A binder for this archaeal endonuclease faced a mixed chemical problem. The site combined positively charged lysines and arginines with aromatic rings, amides and exposed backbone, and polar groups that give up water on binding generally need new partners.

Target sequence: MEIQLYDLYKKLLSYFGKQNWWPAEDKFEVVVGAILTQNTAWRNVEKSIKKLKEENLLSLEGILDTEKWRLKNLIRSSGFYNQKADRLKNFVEYIDRNYKGDIDLFLNRQTEKVREELLSIKGIGFETADSILLYAGDHPIFVVDAYTKRLCKRLPLEGIDCDNYEEIRRKFERELKREIKNRTKLIEIYKEFHALIVKLAKTYCKKKPICEGCPLGKNCSFRIF

Starting minibinder, 89 residues: QPQFDLSDLDDDDDIDALADSLQQLQDEQDQAFAGRSDPENQQQNDQLDDQFDRIEERLAQRDFDDDEKEDLLQLLNDYVSALYAAKQQ

Backbone model:
């Protein structure tokens, strides 16, 4: 019998507690963090964010006006820094050109329209776009990452392609919307569920999983002792 | 010239460690093309960036079977070979 996603959420929340993602001072810091964390441990992103703050460059105008070579040096600890500098520049140039540098004006629109524009920015894919929407914009959109895909394959979730980002996202959203009608509560659950899946993956559901003690127990077909 | 062994690329810590080691190669690329702004060098640098982008996209998957590890190894070896050829110019 396939586990219901809301029951899975409650089980993980009860076991691990609240994760309280995303640690940031404002929306723009969330955006920068989402771009920098691609293929990088969070501790390295924190170093880059600290350097940007020390130079007073952690702002849309700051990133827009800074030469690429300087930006690369400041974010070096995040790795892939040639690519990430371009992604940061592409984002801030898009907001400057189309929204007069006002990130709130950009984010405070219909979810589907904001998402389409984010995905049109070179270097911003599904996971990064949806992280910005959820954590910076408070849009009710579920974020799928590699850990979500791994979990979905191992349970398994039925009736979807567990390698397809959009099918996983829509299944999570559909099942959770069935249980939770309040928009604010739904957004909180999307944030917390995404974070709890990552916690599960880093604690138990690793590539070589540690199934002894895993809170999923008999709810998982992949479990190994 | 670095060599890669992906046989132990098993969890996220291994992937993160590999990503950290790639930072040094990107430093070498930037240094190799410093002051080489003519169109041919810029095109070569762009081609290296494209190769590095493919490596990044592959690492984002996080899970690798043996065939996928071999594909990643080929991408890494191709990048390193092209980088070191550029460094000798």
């Amino acid at each position: 019998m396939e586990i219901q996603l809301y029951d899975l959420y409650k089980k993980l929340l009860s076991y691990f507690g609240k994760q309280n993602w995303w640690p940031a001072e404002d929306k723009f810091e969330v955006v920068v963090g989402a771009i920098l964390t691609q293929n990088t441990a969070w501790r390295n992103v924190e170093k880059s964010i600290k350097k940007l703050k020390e130079e007073n460059l952690l702002s849309l105008e700051g990133i827009l006006d800074t030469e690429k070579w300087r930006l690369k040096n400041l974010i070096r600890s995040s790795g892939f820094y040639n690519q990430k500098a371009d992604r940061l520049k592409n984002f801030v140039e898009y907001i400057d050109r189309n929204y007069k540098g006002d990130i709130d004006l950009f984010l405070n629109r219909q979810t589907e329209k904001v998402r389409e524009e984010l995905l049109s920015i070179k270097g911003i894919g599904f996971e990064t776009a949806d992280s910005i929407l959820l954590y910076a914009g408070d849009h009710p959109i579920f974020v799928v990452d590699a850990y979500t895909k791994r979990l979905c394959k191992r349970l398994p979730l039925e009736g979807i392609d567990c390698d397809n980002y959009e099918e996983i996202r829509r299944k999570f959203e559909r099942e959770l919307k069935r249980e939770i009608k309040n928009r604010t509560k739904l957004i909180e659950i999307y944030k917390e569920f995404h974070a709890l899946i990552v916690k599960l993956a880093k604690t138990y559901c690793k590539k070589k999983p540690i199934c002894e003690g895993c809170p999923l127990g008999k709810n998982c077909s992949f479990r190994i002792f | 010239q670095p060599q890669f062994d992906l046989s132990d690329l098993d969890d996220d810590d291994d992937i993160d460690a590999l990503a950290d080691s790639l930072q040094q190669l990107q430093d070498e690329q930037d240094q190799a093309f410093a002051g080489r702004s003519d169109p041919e060098n810029q095109q070569q640098n762009d081609q290296l960036d494209d190769q590095f982008d493919r490596i990044e996209e592959r690492l984002a998957q996080r899970d690798f079977d043996d065939d996928e590890k071999e594909d990643l190894l080929q991408l890494l070896n191709d990048y390193v070979s092209a980088l070191y050829a550029a460094k000798q110019q």

All structures and outcomes here were computed, not measured.

## Candidate 1: Q23H

The Q23H change seemed to hurt predicted binding. Gln23, in the binder's second helix, had hydrogen-bonded to the backbone of the target's Arg76 and rested against Arg76 and Tyr81. The histidine variant could not be placed reliably, leaving the cause uncertain, and the starting design was kept.

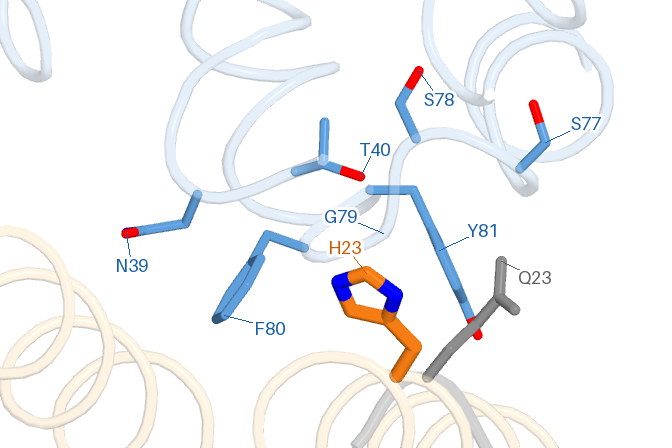
Q23H near target Gly79, Phe80 and Tyr81, with the old side chain gray, the new one orange and target residues blue. The close-ups each come from a single predicted structure, whose polar contacts are dashed; the description keeps to bonds found in a majority of the models.

## Candidate 2: Q26E and K69Q

With Q26E and K69Q in place, the binder was predicted to far outperform the starting design. In helix 2, Gln26 had hydrogen-bonded to the target's Gln83 and Tyr81 backbone. Glu26 bonded to the backbones of both Phe80 and Tyr81 while still lying against them. In helix 4, Lys69 had sat near the target's Lys207, whereas Gln69 made no lasting contact.

A carboxylate suits backbone NH groups, and removing the lysine plausibly eased repulsion, but neither change was tested alone. Both were carried forward.

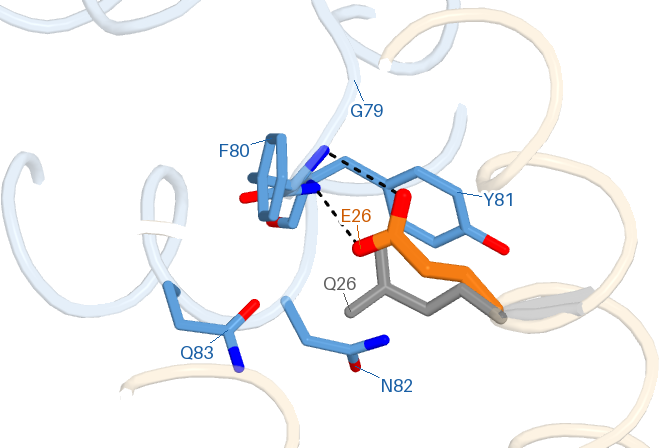
Q26E beside target Phe80, Tyr81, Asn82 and Gln83.

## Candidate 3: E26D and D53E

The binder with E26D and D53E was a far weaker predicted hit than the best design so far, candidate 2. Asp26 traded the backbone bonds to target Phe80 and Tyr81 for a bond to Asn82, perhaps for lack of reach. In helix 3, Glu53 lost the bond from Asp53 to target Gln83. Both changes preserved charge, suggesting that side-chain length mattered at one position or both.

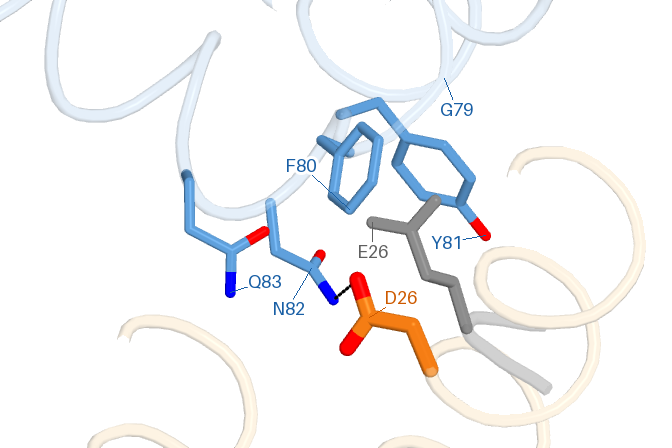
E26D beside target Phe80, Tyr81 and Asn82.

## Candidate 4: D20K

The D20K change seemed to hurt predicted binding badly. Asp20 in helix 2 had hydrogen-bonded to the target's Asn44, while lysine found no stable partner. The binder's Asp10 also moved its salt bridge from target Lys208 to Arg150. Replacing an acceptor with a cation probably suited this basic surface poorly.

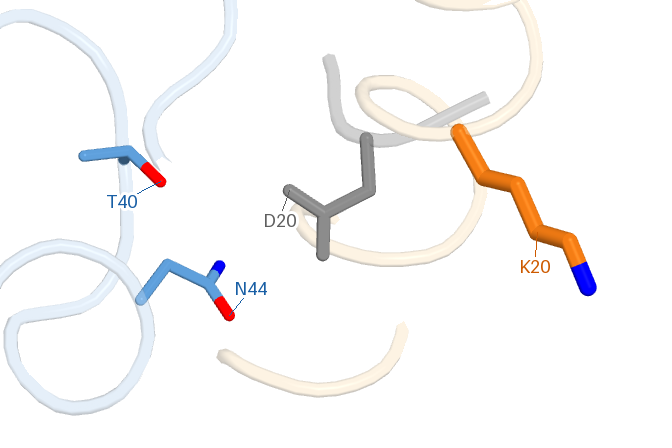
D20K near target Thr40 and Asn44.

## Candidate 5: D10W and A19F

With D10W and A19F in place, the modelled binder fell far below the best design so far. Asp10 in helix 1 had formed a salt bridge with target Lys208, but tryptophan only grazed Lys207. In helix 2, Phe19 pressed against target Asn39 and Phe80, which alanine had scarcely reached. The lost charge pair, the added bulk or both could have been responsible.

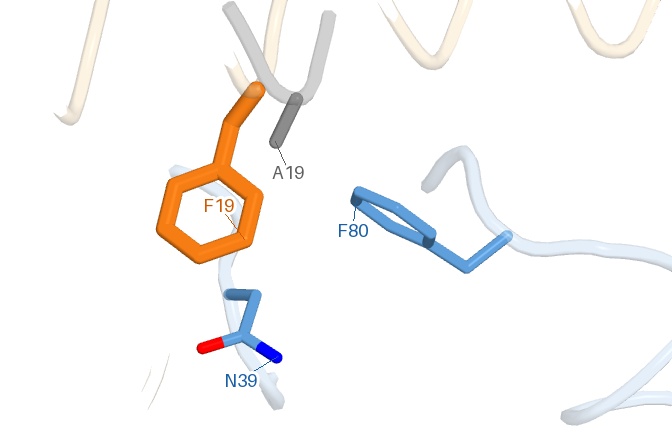
A19F beside target Asn39 and Phe80.

## Candidate 6: Q23H

The binder with Q23H, now built on candidate 2, was a far weaker predicted hit than that design. His23 settled against target Gly79 and Phe80 and gave up the glutamine's hydrogen bond to Arg76. Bonds to target Asn44 and Tyr147 also disappeared, so the rigid ring may have disturbed the wider fit.

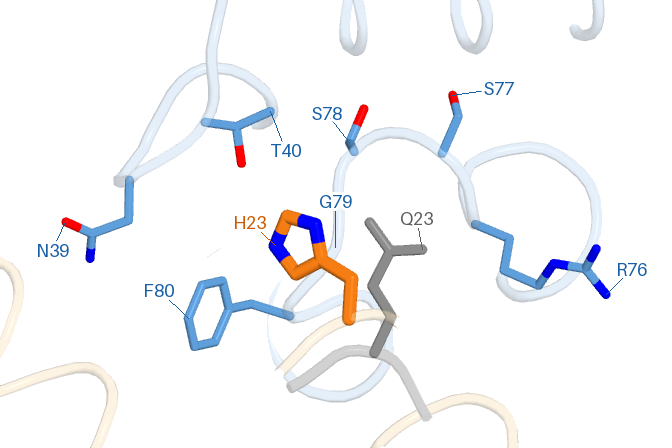
Q23H among target Arg76, Gly79 and Phe80.

## Candidate 7: Q61K

The Q61K change seemed to do nothing appreciable to predicted binding. Glutamine and lysine at this helix 3 position both merely brushed the target's Ala146, so the new charge probably lay at the margin of the interface. Candidate 2 remained the best design so far.

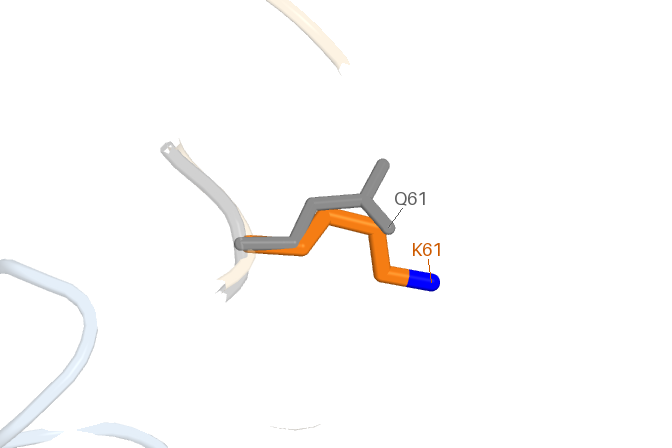
Q61K, with no target residue near enough to be drawn.

## Candidate 8: D11N

With D11N in place, the binder was predicted to underperform the best design so far. This loop residue only skimmed target Lys207 in either form, so direct contacts did not explain the result. Weaker long-range attraction to the target's lysines was one possibility.

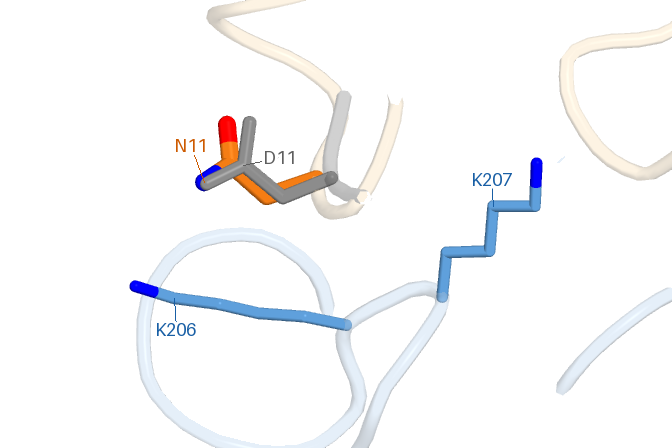
D11N near target Lys206 and Lys207.

## Candidate 9: D30G and Q61N

The binder with D30G and Q61N was a much weaker computed hit than the best design so far. Glycine in helix 2 removed Asp30's salt bridge to target Lys72 and its hydrogen bond to Asn82. Asn61 lost only a faint contact with target Ala146, and the binder shifted on the site. Losing an anchor to helix-weakening glycine seemed the likelier cause, though the changes were not separated.

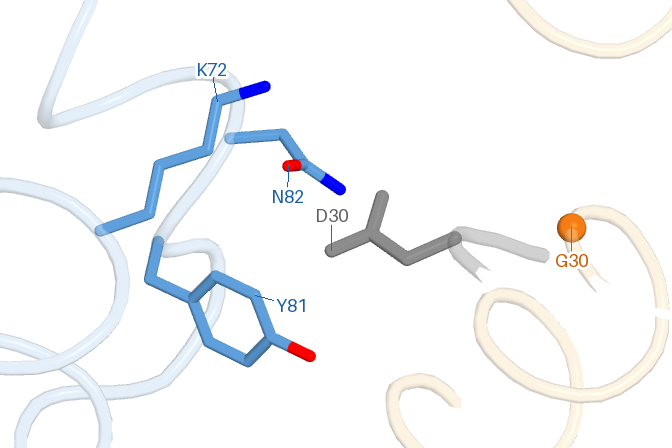
D30G near target Lys72, Tyr81 and Asn82.

## Candidate 10: Q24E and E26P

The Q24E and E26P changes seemed to hurt predicted binding severely. Position 24 in helix 2, previously unengaged, gained only a glancing contact with target Arg76. Pro26 still lay against target Tyr81 but lost the glutamate's backbone bonds to Phe80 and Tyr81. Lacking an amide hydrogen, proline may also have strained the helix.

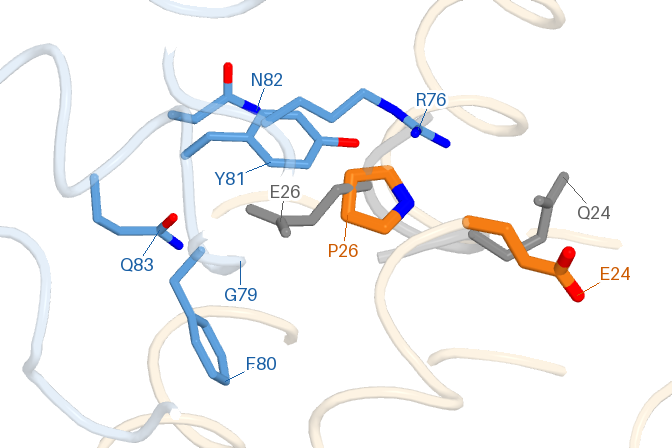
E26P and Q24E near target Arg76, Phe80 and Tyr81.

## Candidate 11: R62W

With R62W in place, the binder was predicted to trail the best design so far by a wide margin. Both loop side chains lay against target Ala146 and Tyr147, but only arginine hydrogen-bonded to Tyr147. Salt bridges from the binder's Asp10 and Asp12 to target Lys208 and Arg150 also vanished. Aromatic bulk apparently could not replace these polar links.

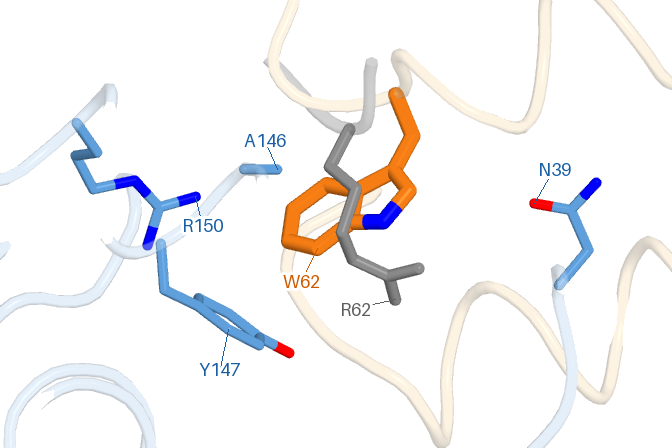
R62W beside target Ala146, Tyr147 and Arg150.

## Candidate 12: A19I

The binder with A19I was a stronger predicted hit than candidate 2. Isoleucine nestled against target Asn39 and Phe80, where alanine had hardly made contact, although the binder's Ala60 lost its backbone bond to Asn39. The branched side chain probably filled a gap beside the aromatic ring. Phenylalanine had reached the same residues, but its effect had been entangled with D10W. A19I was carried forward.

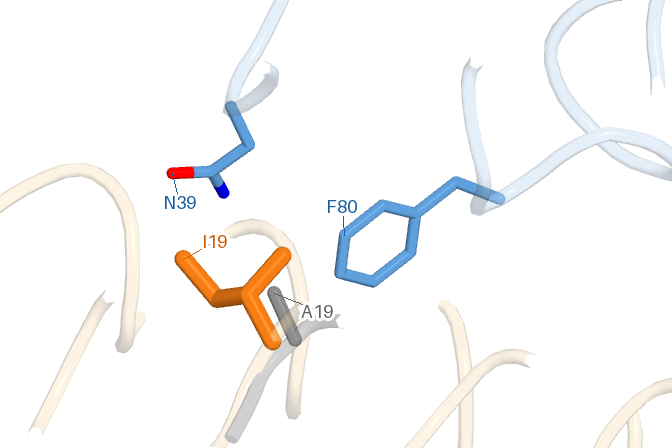
A19I beside target Asn39 and Phe80.

## Candidate 13: D12E and Q69E

The D12E and Q69E changes seemed to hurt predicted binding greatly relative to candidate 12. Asp12 in helix 2 had paired with target Arg150 and bonded to the Lys207 backbone. The longer Glu12 paired with target Arg43 and Lys202 instead, and the binder shifted. Position 69 remained at the fringe of target Lys207. The new salt bridges may have come at the expense of the overall fit.

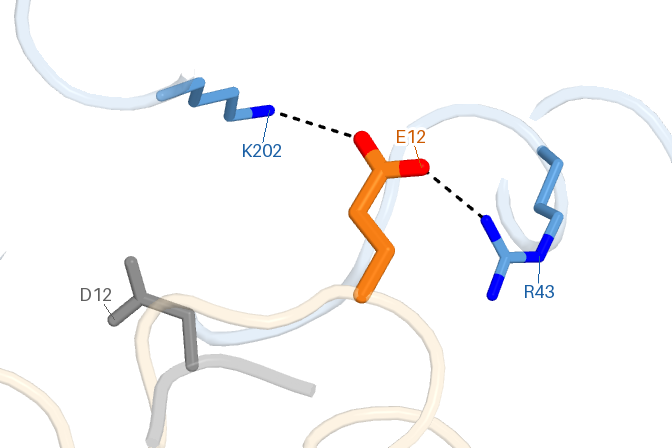
D12E near target Arg43 and Lys202, with the old binder laid onto the new pose.

## Candidate 14: E56W

With E56W in place, the modelled binder fell far short of the best design so far. Glu56 in helix 3 had lain against target Phe80 and formed a salt bridge with Arg87. Tryptophan kept the backbone bond to target Asn39 and spread across Gln38, Phe80, Gln83, Lys84 and Arg87. Broader contact with these mostly polar neighbours apparently did not repay the lost charge pair.

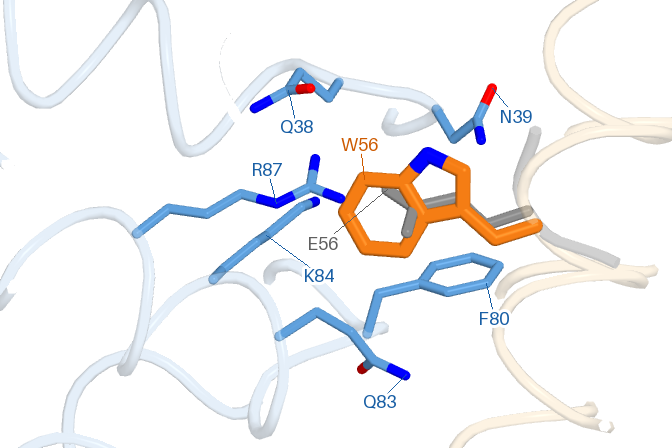
E56W among target Gln38, Phe80, Gln83, Lys84 and Arg87.

## Candidate 15: E26F and E56G

The binder with E26F and E56G was a far weaker predicted hit than the best design so far. The changes removed one carboxylate that had held the target's backbone from Phe80 to Asn82 and another that had paired with Arg87. No dependable arrangement emerged, so the new contacts were unknown.

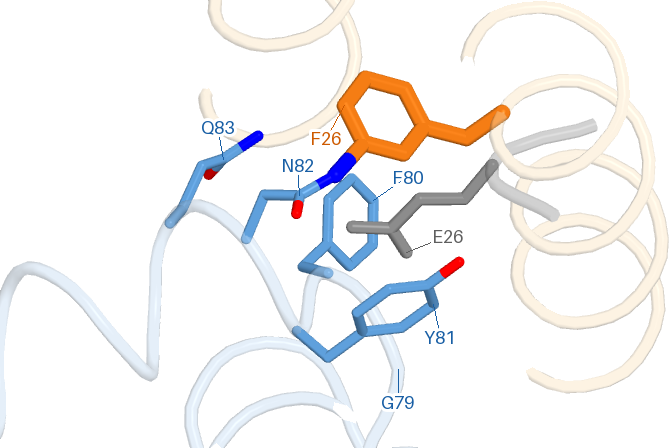
E26F near target Phe80, Tyr81 and Asn82.

## Candidate 16: Q23H

The Q23H change, made this time on candidate 12, again seemed to hurt predicted binding. Histidine leaned on target Gly79 and Phe80, abandoning the glutamine's bond to the Arg76 backbone. Setbacks in three backgrounds suggested that a flexible amide suited this position better than a ring.

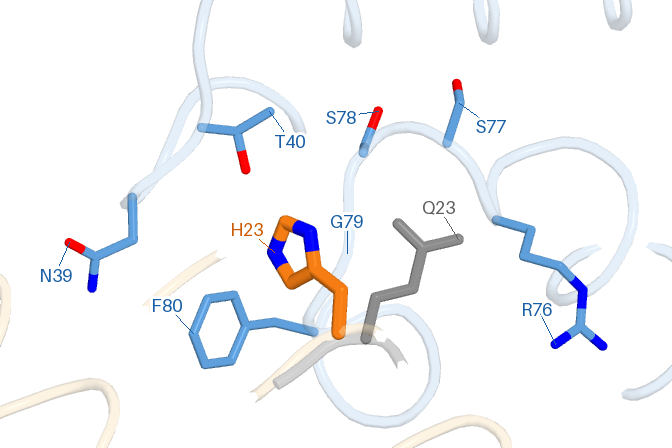
Q23H near target Arg76, Gly79 and Phe80.

## Candidate 17: F64L

With F64L in place, the binder was predicted to underperform the best design so far. Phe64, in a loop, had scarcely met target Lys207. Leu64 bonded to it through its own backbone, while the binder's Ile15 lost contact with that lysine. This exchange did not clearly explain the decline, and the change was dropped.

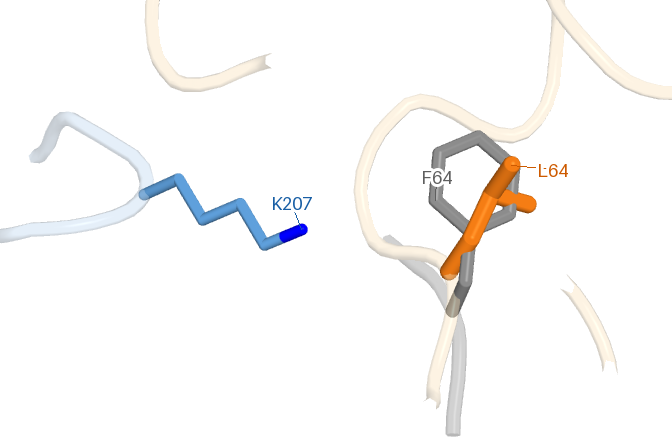
F64L beside target Lys207.

## What the predictions favored

The best design overall was candidate 12, carrying A19I, Q26E and K69Q. Its interface was modelled with confidence, and it was predicted to bind far better than the start.

Final sequence: QPQFDLSDLDDDDDIDALIDSLQQLEDEQDQAFAGRSDPENQQQNDQLDDQFDRIEERLAQRDFDDDEQEDLLQLLNDYVSALYAAKQQ

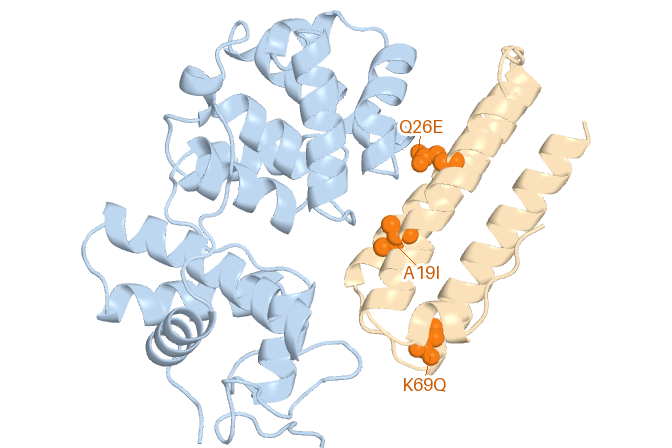
The final complex, with the target pale blue, the binder pale orange and side chains that differ from the start as orange spheres.

The predictions favored a binder that surrounded the target's Phe80 with nonpolar side chains: Ile19, Leu22 and Phe52. Beside them, the binder's Glu26 held the target's backbone from Phe80 to Asn82, and its Gln23 reached Arg76.

Around this centre, they favored acids facing the target's bases: binder Asp10 with Lys208, Asp12 and Asp63 with Arg150, Asp27 with Arg76, Asp30 with Lys72, and Glu56 with Arg87. Single changes also supported keeping the binder's Asp11, Asp20, Arg62 and Phe64, while neutral Gln69 was favored only in company with Glu26.

They disfavored removing or reversing interface acids and replacing polar partners with aromatic rings. Even swaps between aspartate and glutamate, tested only in paired changes, fared poorly, suggesting that this site needed its negative charges delivered at a particular reach.